Mutating a minibinder against the RecR Toprim domain

A phenylalanine on a helix, with methionine and isoleucine on the neighbouring turns, marked the binding site on the Toprim domain of recombination protein RecR from Orientia tsutsugamushi. Nothing was measured in a lab: the structures and the effects of the mutations were all computed.

Target: STIAVVESVADLWALERSKVFKGWYHVLGKTLSAVSGNDAVNSLKLPKLLNRIREYKVQEIILATNSTIDGQMTAFFVIDYLKDENLKISKLASGIP

Starting binder: GERRRVVDFLREARDEADSPKVRELAALMLRVLPTLKNNTTIEFPLAYRHKKTGKIYYLYADVRFYPDGSWEVLSLRIYERNQ

A model of the two together, with the target as the first chain:
Amino acid sequence: STIAVVESVADLWALERSKVFKGWYHVLGKTLSAVSGNDAVNSLKLPKLLNRIREYKVQEIILATNSTIDGQMTAFFVIDYLKDENLKISKLASGIP
Amino acid sequence: GERRRVVDFLREARDEADSPKVRELAALMLRVLPTLKNNTTIEFPLAYRHKKTGKIYYLYADVRFYPDGSWEVLSLRIYERNQ
Repeated sequence: STIAVVESVADLWALERSKVFKGWYHVLGKTLSAVSGNDAVNSLKLPKLLNRIREYKVQEIILATNSTIDGQMTAFFVIDYLKDENLKISKLASGIP
Repeated sequence: GERRRVVDFLREARDEADSPKVRELAALMLRVLPTLKNNTTIEFPLAYRHKKTGKIYYLYADVRFYPDGSWEVLSLRIYERNQ
């Protein structure tokens, strides 16, 4: 079981159109630059993500945020939040050769 | 080794990139990397422009982290552009 973490619903639909991915989605709704540092965990809905990981025994997270600086910062923030969980985390940069 | 090349690149980006956000990202990467203990694979596409010379440097690395705190570079490409 796999969760893809995306920034927006548009990113979700792009992956759905490809018909390659068959897992769950977590839509962040914003990047780190759009939240205050004191509330980033809740604003990115990370406790909900963690609950789903534990409840469904998710084995893999794919960080599919955009390759922008803001997207990369957001991805690393999520990695740090999940670092103690027993799961595989992959971070890919879209559009890089 | 290749781990040192990745860390040195990130340190240079943290200290010498012209963009404050790129400096912040590099600093975040440097703080997070040594704490990763899961079988985590991370692709590092990072680029920065050196504030003093204007050269653009690129890092592409795939890195795997292990539960004992060790990590290895699975692939690495570093290059520069003078344009």

The binder's second helix laid Leu25, Leu28, Met29 and Val32 along the target helix bearing Met73 and Phe76. Its first strand brought Ile42 and Phe44 against the same phenylalanine, and the connecting loop reached target Lys83. Each round mutated the working design, the best binder predicted so far.

Round 1 tried Thr35Trp/Glu43Asn/Tyr58Val, and of the two designs the variant was by far the better predicted binder. On the first strand, Glu43 had hydrogen-bonded to the backbone of target Ala93, whereas Asn43 bonded to target Lys91. On the second, Val58 made a hydrophobic contact with target Ile96 that tyrosine had lacked. Loop residue 35 stayed against target Lys83. No single mutation could be credited, and all three were carried forward.

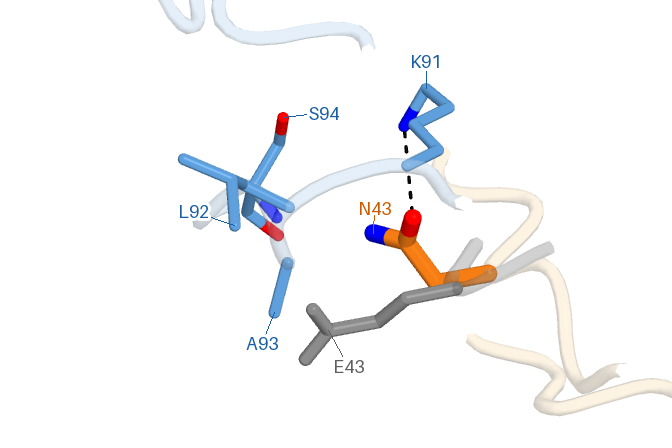
Glu43Asn, with the old side chain gray, the new one orange, and target Lys91, Leu92, Ala93 and Ser94 blue. These views use one predicted model apiece and draw its polar contacts as dashes; the discussion ignores those that don't recur across predictions.

In round 2, predicted binding after Thr40Leu/Ile42Met/Phe44Met/Pro45Ser was far weaker. Along this strand, Thr40 had grazed the target, Ile42 and Phe44 had pressed on target Phe76, and Pro45 had met target Ile96. The variant could not be placed reliably, so its contacts were unknown. Trading well-defined shapes for flexible residues may have loosened the strand.

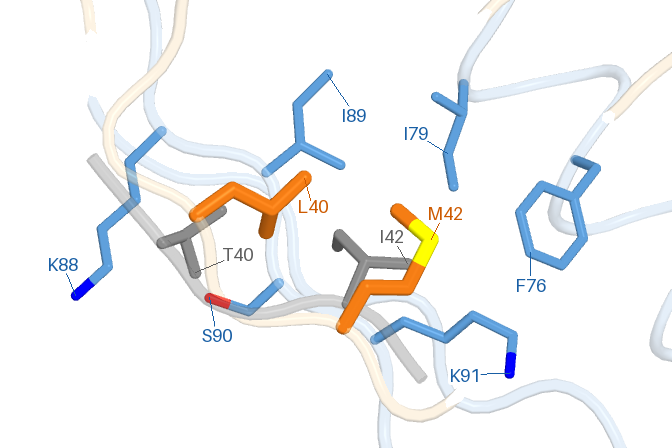
Ile42Met/Thr40Leu laid onto the earlier pose, near target Phe76, Ile79 and Ile89.

Round 3's mutant, Lys21Phe/Leu25Phe/Met29Leu/Asn43Val, had greatly diminished predicted binding and no dependable placement. In the helix, Lys21 had formed a salt bridge with target Asp70, Leu25 had fitted against target Gln72 and Met73, and Met29 had touched target Phe76. Lost charge pairing, aromatic crowding or removal of the Asn43 amide could each have contributed.

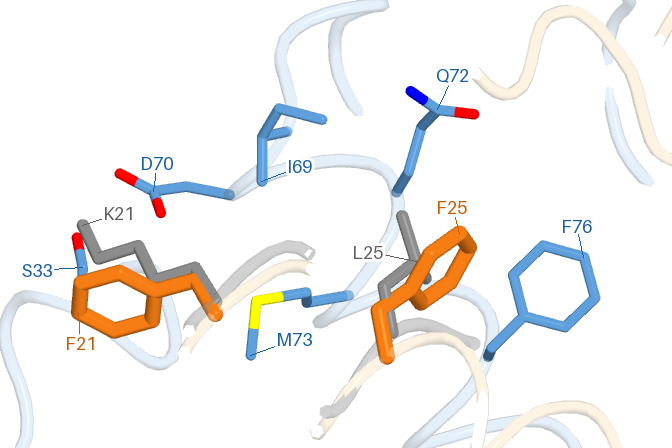
Lys21Phe/Leu25Phe laid onto the earlier pose, near target Asp70, Gln72 and Met73.

Swapping in Trp35Lys/Asn43Val in round 4 left a weaker predicted binder. Lys35 lay against target Lys83 as tryptophan had, but brought like charges together. Val43 could hydrogen-bond to target Lys91 only through backbone. Despite some new contacts elsewhere, binder Arg31 also lost its salt bridge to target Asp80. Either mutation could have been responsible, and neither was kept.

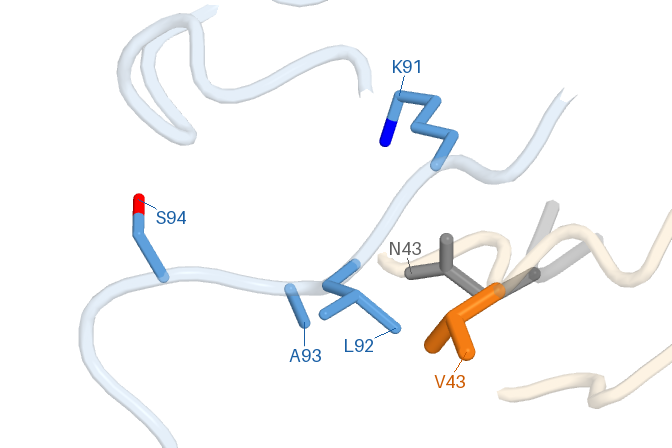
Asn43Val beside target Lys91, Ala93 and Ser94.

In round 5, Arg31His/Asn38Gln/Thr40Leu/Ala47Leu brought a large loss of predicted affinity, with no trustworthy bound structure. Histidine, shorter and mostly uncharged, probably could not replace the salt bridge from helix residue Arg31 to target Asp80. The other three positions had only brushed the target, so their contacts explained little.

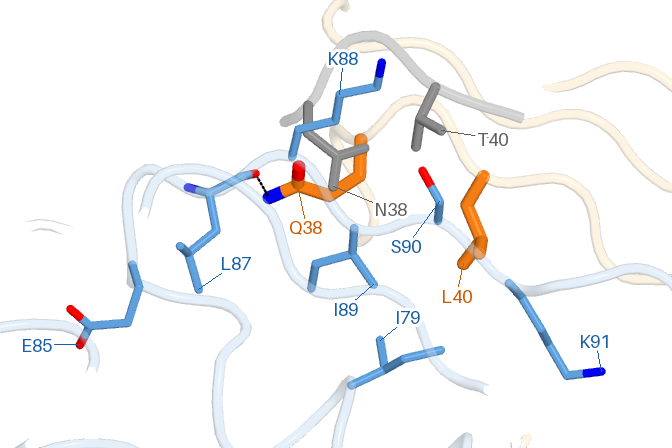
Asn38Gln/Thr40Leu beside target Leu87, Lys88 and Ile89.

The computed verdict on round 6, Glu24Arg/Leu25Val, was roughly steady binding. Both helix positions stayed on target Met73. Arg24 also reached target Leu32, while Val25 exchanged target Gln72 for Ile69. This suggested that charge mattered little at binder position 24 and that a smaller aliphatic residue could serve at 25. The working design stayed unchanged.

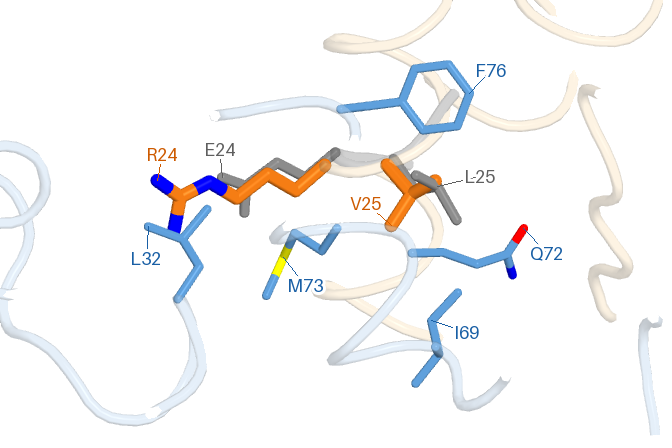
Leu25Val/Glu24Arg beside target Leu32, Ile69 and Met73.

Round 7 set Glu24Ile/Met29Leu/Leu36Ile/Ile42Ser against the working design, which remained much the better predicted binder. The variant's position was uncertain. Previously, binder Glu24 and Met29 had lain on the target helix, and Leu36 on target Ile79 and Lys83. Ile42Ser was a plausible cause, because a small hydroxyl side chain would cover target Phe76 poorly, but it was not tested alone.

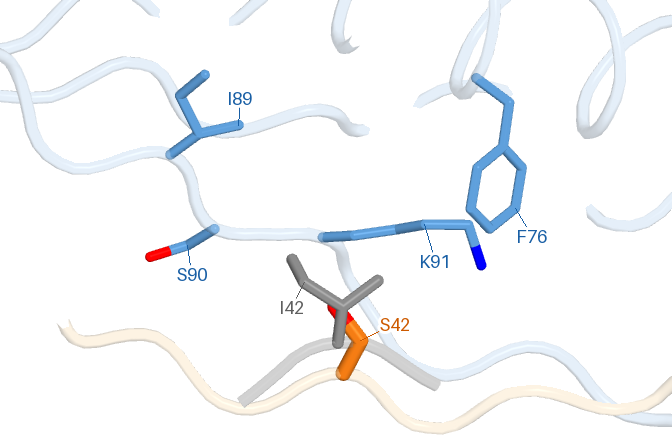
Ile42Ser laid onto the earlier pose, near target Phe76 and Lys91.

Modelled binding after round 8's Glu24Ser/Arg31Lys/Ile42Leu/Phe44Met was about the same. Ser24 still touched target Met73, and Lys31 kept the salt bridge to target Asp80. Leu42 and Met44 both covered target Phe76, with leucine also reaching target Ile79. Backbone pairing through binder Thr41 appeared as the Asn43 hydrogen bond disappeared. Phe44Met alone thus seemed unlikely to explain round 2. None of these mutations was adopted.

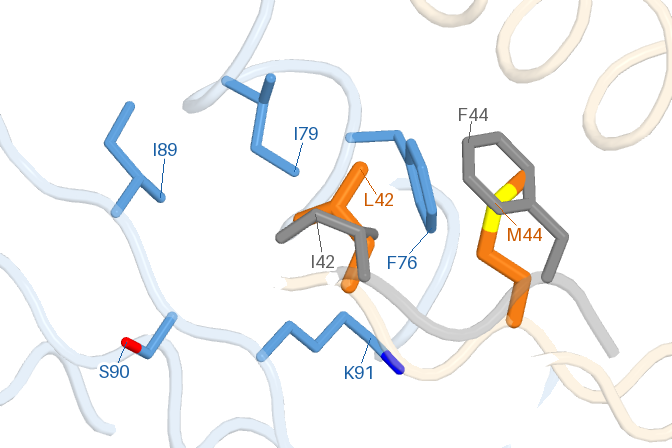
Ile42Leu/Phe44Met beside target Phe76 and Ile79.

In round 9, mutant Ile42Ser/Phe44Leu showed sharply diminished predicted binding, and no reliable complex emerged. Both strand residues had rested on target Phe76, and both became smaller. Comparison with the tolerated leucine and methionine pair suggested that the ring needed more hydrophobic cover than this pair offered.

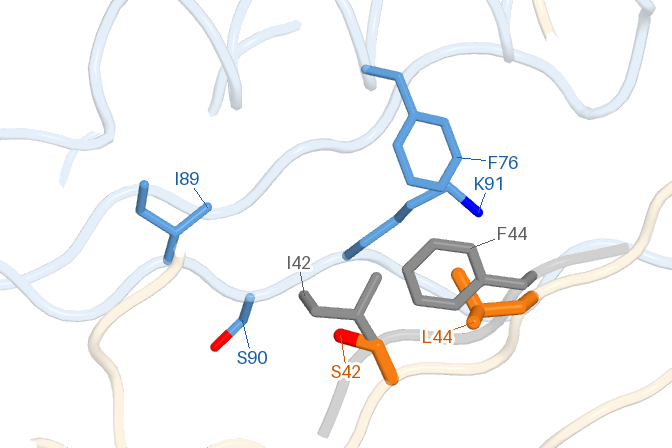
Ile42Ser/Phe44Leu laid onto the earlier pose, near target Phe76 and Lys91.

Introducing Thr40Trp/Ile42Glu in round 10 left a far weaker predicted binder whose contacts could not be assigned. Glutamate put a charge where isoleucine had covered target Phe76, and burying it would probably be costly even with target Lys91 nearby. Tryptophan may also have crowded the target strand that Thr40 had skimmed.

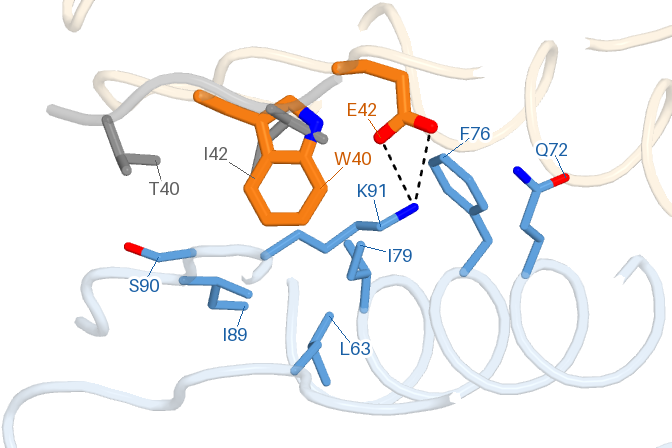
Thr40Trp/Ile42Glu beside target Phe76, Ile89 and Lys91.

Round 11's Lys21Arg/Leu25Pro/Asn39Met led to a steep loss of predicted affinity and no settled placement. Arginine retained the charge that had paired with target Asp70, and loop residue Asn39 had hardly touched target Lys88. Proline was the likeliest cause: lacking a backbone amide hydrogen, it could distort the binder helix where Leu25 had met target Gln72 and Met73.

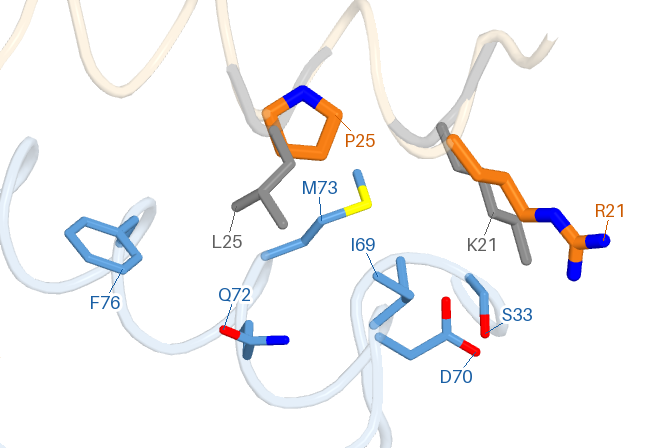
Leu25Pro/Lys21Arg laid onto the earlier pose, near target Asp70, Gln72 and Met73.

For round 12, Asn38Gln/Leu46His/Ala47Gly/Leu59Ser, the verdict was much worse predicted binding, with no credible bound arrangement. Asn38 had lightly touched target residues 87 to 89, and the other three target Ile96, so contacts did not explain the drop. Replacing strand leucines with polar residues and adding a glycine may have destabilized the binder's own sheet.

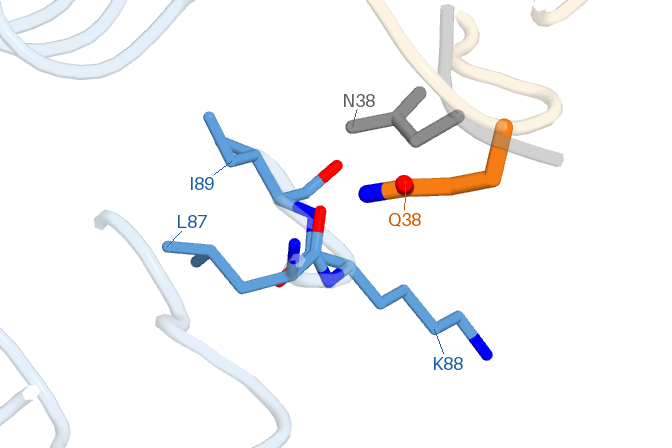
Asn38Gln laid onto the earlier pose, near target Leu87, Lys88 and Ile89.

Between the working design and round 13's Leu36Asn/Ala47Gln, the variant was the far better predicted binder. Leu36 had touched target Ile79 and Lys83, while Asn36 kept only the lysine. Strand residue 47 went from grazing target Ile96 to no consistent contact. However, binder Arg31, Pro34 and Lys37 all gained backbone hydrogen bonds with target Lys83. Asparagine readily adopts turn conformations and may have reshaped the loop, although its effect was not isolated. Both mutations entered the working design.

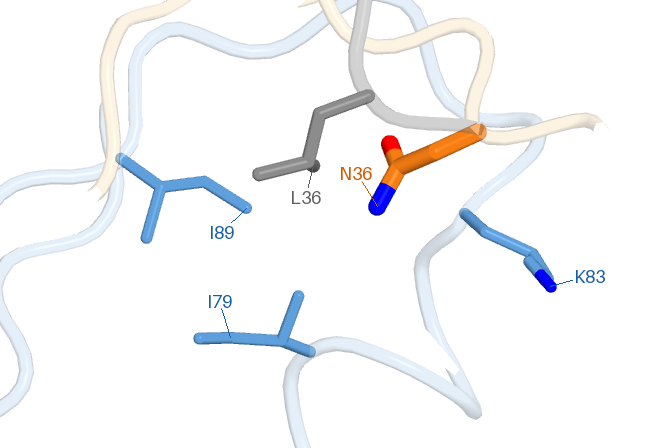
Leu36Asn beside target Ile79, Lys83 and Ile89.

In round 14, binding after Val22Met/Leu25Tyr/Asn43Asp/Leu59Ile was predicted to be far weaker, and the complex was unresolved. Val22 and Leu25 had both fitted against target Ile69, where larger side chains might have pushed the helices apart. Asp43 changed the amide bonded to target Lys91 into a charged group, while binder position 59 had made no regular contact.

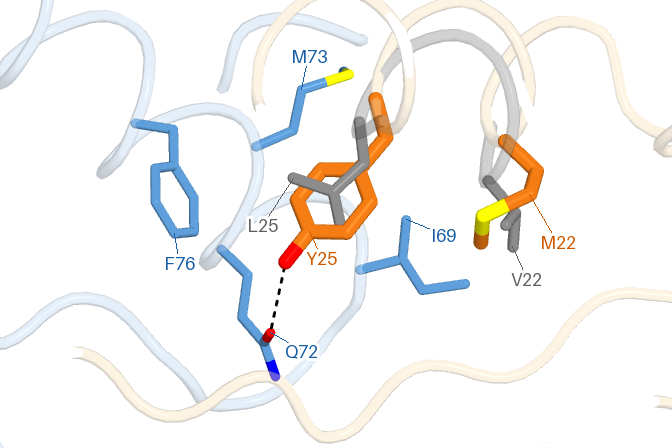
Leu25Tyr/Val22Met beside target Ile69, Gln72 and Met73.

Round 15's mutant, Pro34Glu/Asn38Ile/Thr40Ser, had diminished predicted binding. In the working design, loop residue Asn38 now hydrogen-bonded to the backbone of target Leu82, Asn86 and Leu87. Isoleucine, with no polar side-chain atoms, merely leaned on target Lys83 and Ile89. Glu34 lost proline's backbone bond to target Lys83, whereas Ser40 preserved threonine's contacts, which pointed to the two loop mutations.

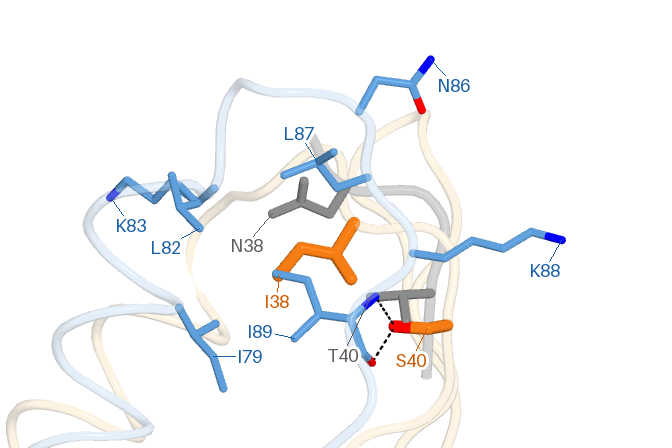
Asn38Ile/Thr40Ser beside target Leu82, Asn86, Leu87 and Ile89.

Swapping in Asn38Val/Asn39Leu in round 16 gave a much weaker predicted binder. Val38 touched target Lys88 but made none of asparagine's hydrogen bonds, and Leu39 lost a backbone pairing with target Leu87. Binder Arg31, Pro34 and Asn36 also lost contacts with target Lys83. Hydrophobic residues seemed ill suited to holding this loop against polar backbone.

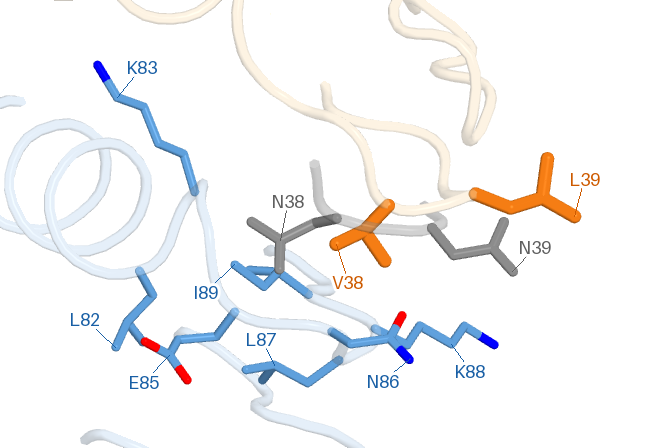
Asn38Val/Asn39Leu beside target Lys83, Leu87 and Lys88.

In round 17, Gly1Ser/Ser19Asp/Glu24Gln/Trp35Thr produced a gain in predicted affinity. Residue 1 still made no lasting contact, Asp19 newly grazed target Ile69, Gln24 stayed on target Met73, and Thr35, like tryptophan, only brushed target Lys83. These contacts did not explain the gain. The loop may have seated better, since binder Lys37 now touched target Asp84 and Asn38 added a backbone bond with target Lys83, though some helix contacts were lost. All four mutations were kept.

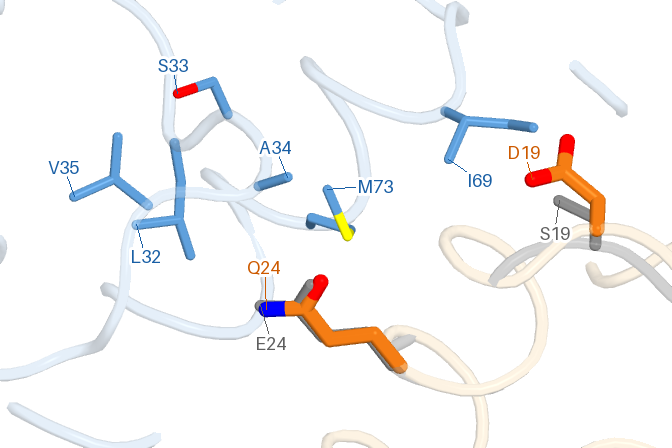
Glu24Gln/Ser19Asp beside target Leu32, Ile69 and Met73.

The verdict on round 18, Gln24Tyr/Thr41Met, was essentially steady predicted binding. Tyr24 kept target Met73 and added target Leu32, while strand residue 41 still only skimmed target Ile89. Binder Gln47 and Tyr60 lost the contacts they had by then with target Ile96, perhaps offsetting the addition. Neither mutation was retained.

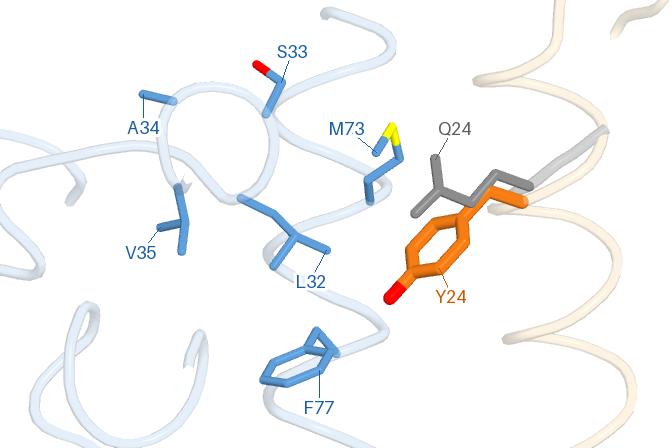
Gln24Tyr beside target Leu32, Met73 and Phe77.

The best design combined rounds 1, 13 and 17 and was predicted to bind far better than the start: SERRRVVDFLREARDEADDPKVRQLAALMLRVLPTNKNNTTINFPLQYRHKKTGKIYVLYADVRFYPDGSWEVLSLRIYERNQ

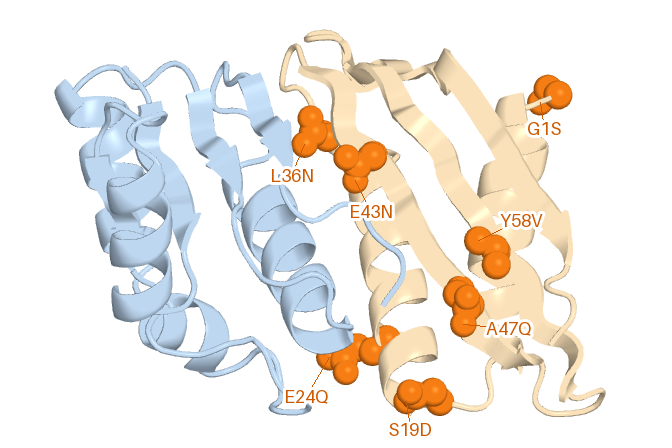
The final complex, with the target pale blue, the binder pale orange and side chains differing from the start as orange spheres.

The predictions favored hydrophobic cover over target Met73, Phe76 and Ile79, supplied by binder Leu25, Leu28, Met29, Val32, Ile42 and Phe44. Position 25 suited leucine or valine, 42 isoleucine or leucine, and 44 phenylalanine or, alongside Leu42, methionine. Around this patch they favored positive side chains at binder positions 21 and 31, facing target Asp70 and Asp80, with Asn43 at target Lys91 and Val58 at target Ile96. They also favored an asparagine-rich binder loop at 36, 38 and 39, with Asn38 bonding to the target's backbone. Binder position 24 accepted varied chemistry.

The choices to avoid in the binder, all inferred from combined mutations, were serine or glutamate at 42, aromatics or proline at 25, hydrophobic residues at 38 and 39, and even the slightly longer glutamine at 38.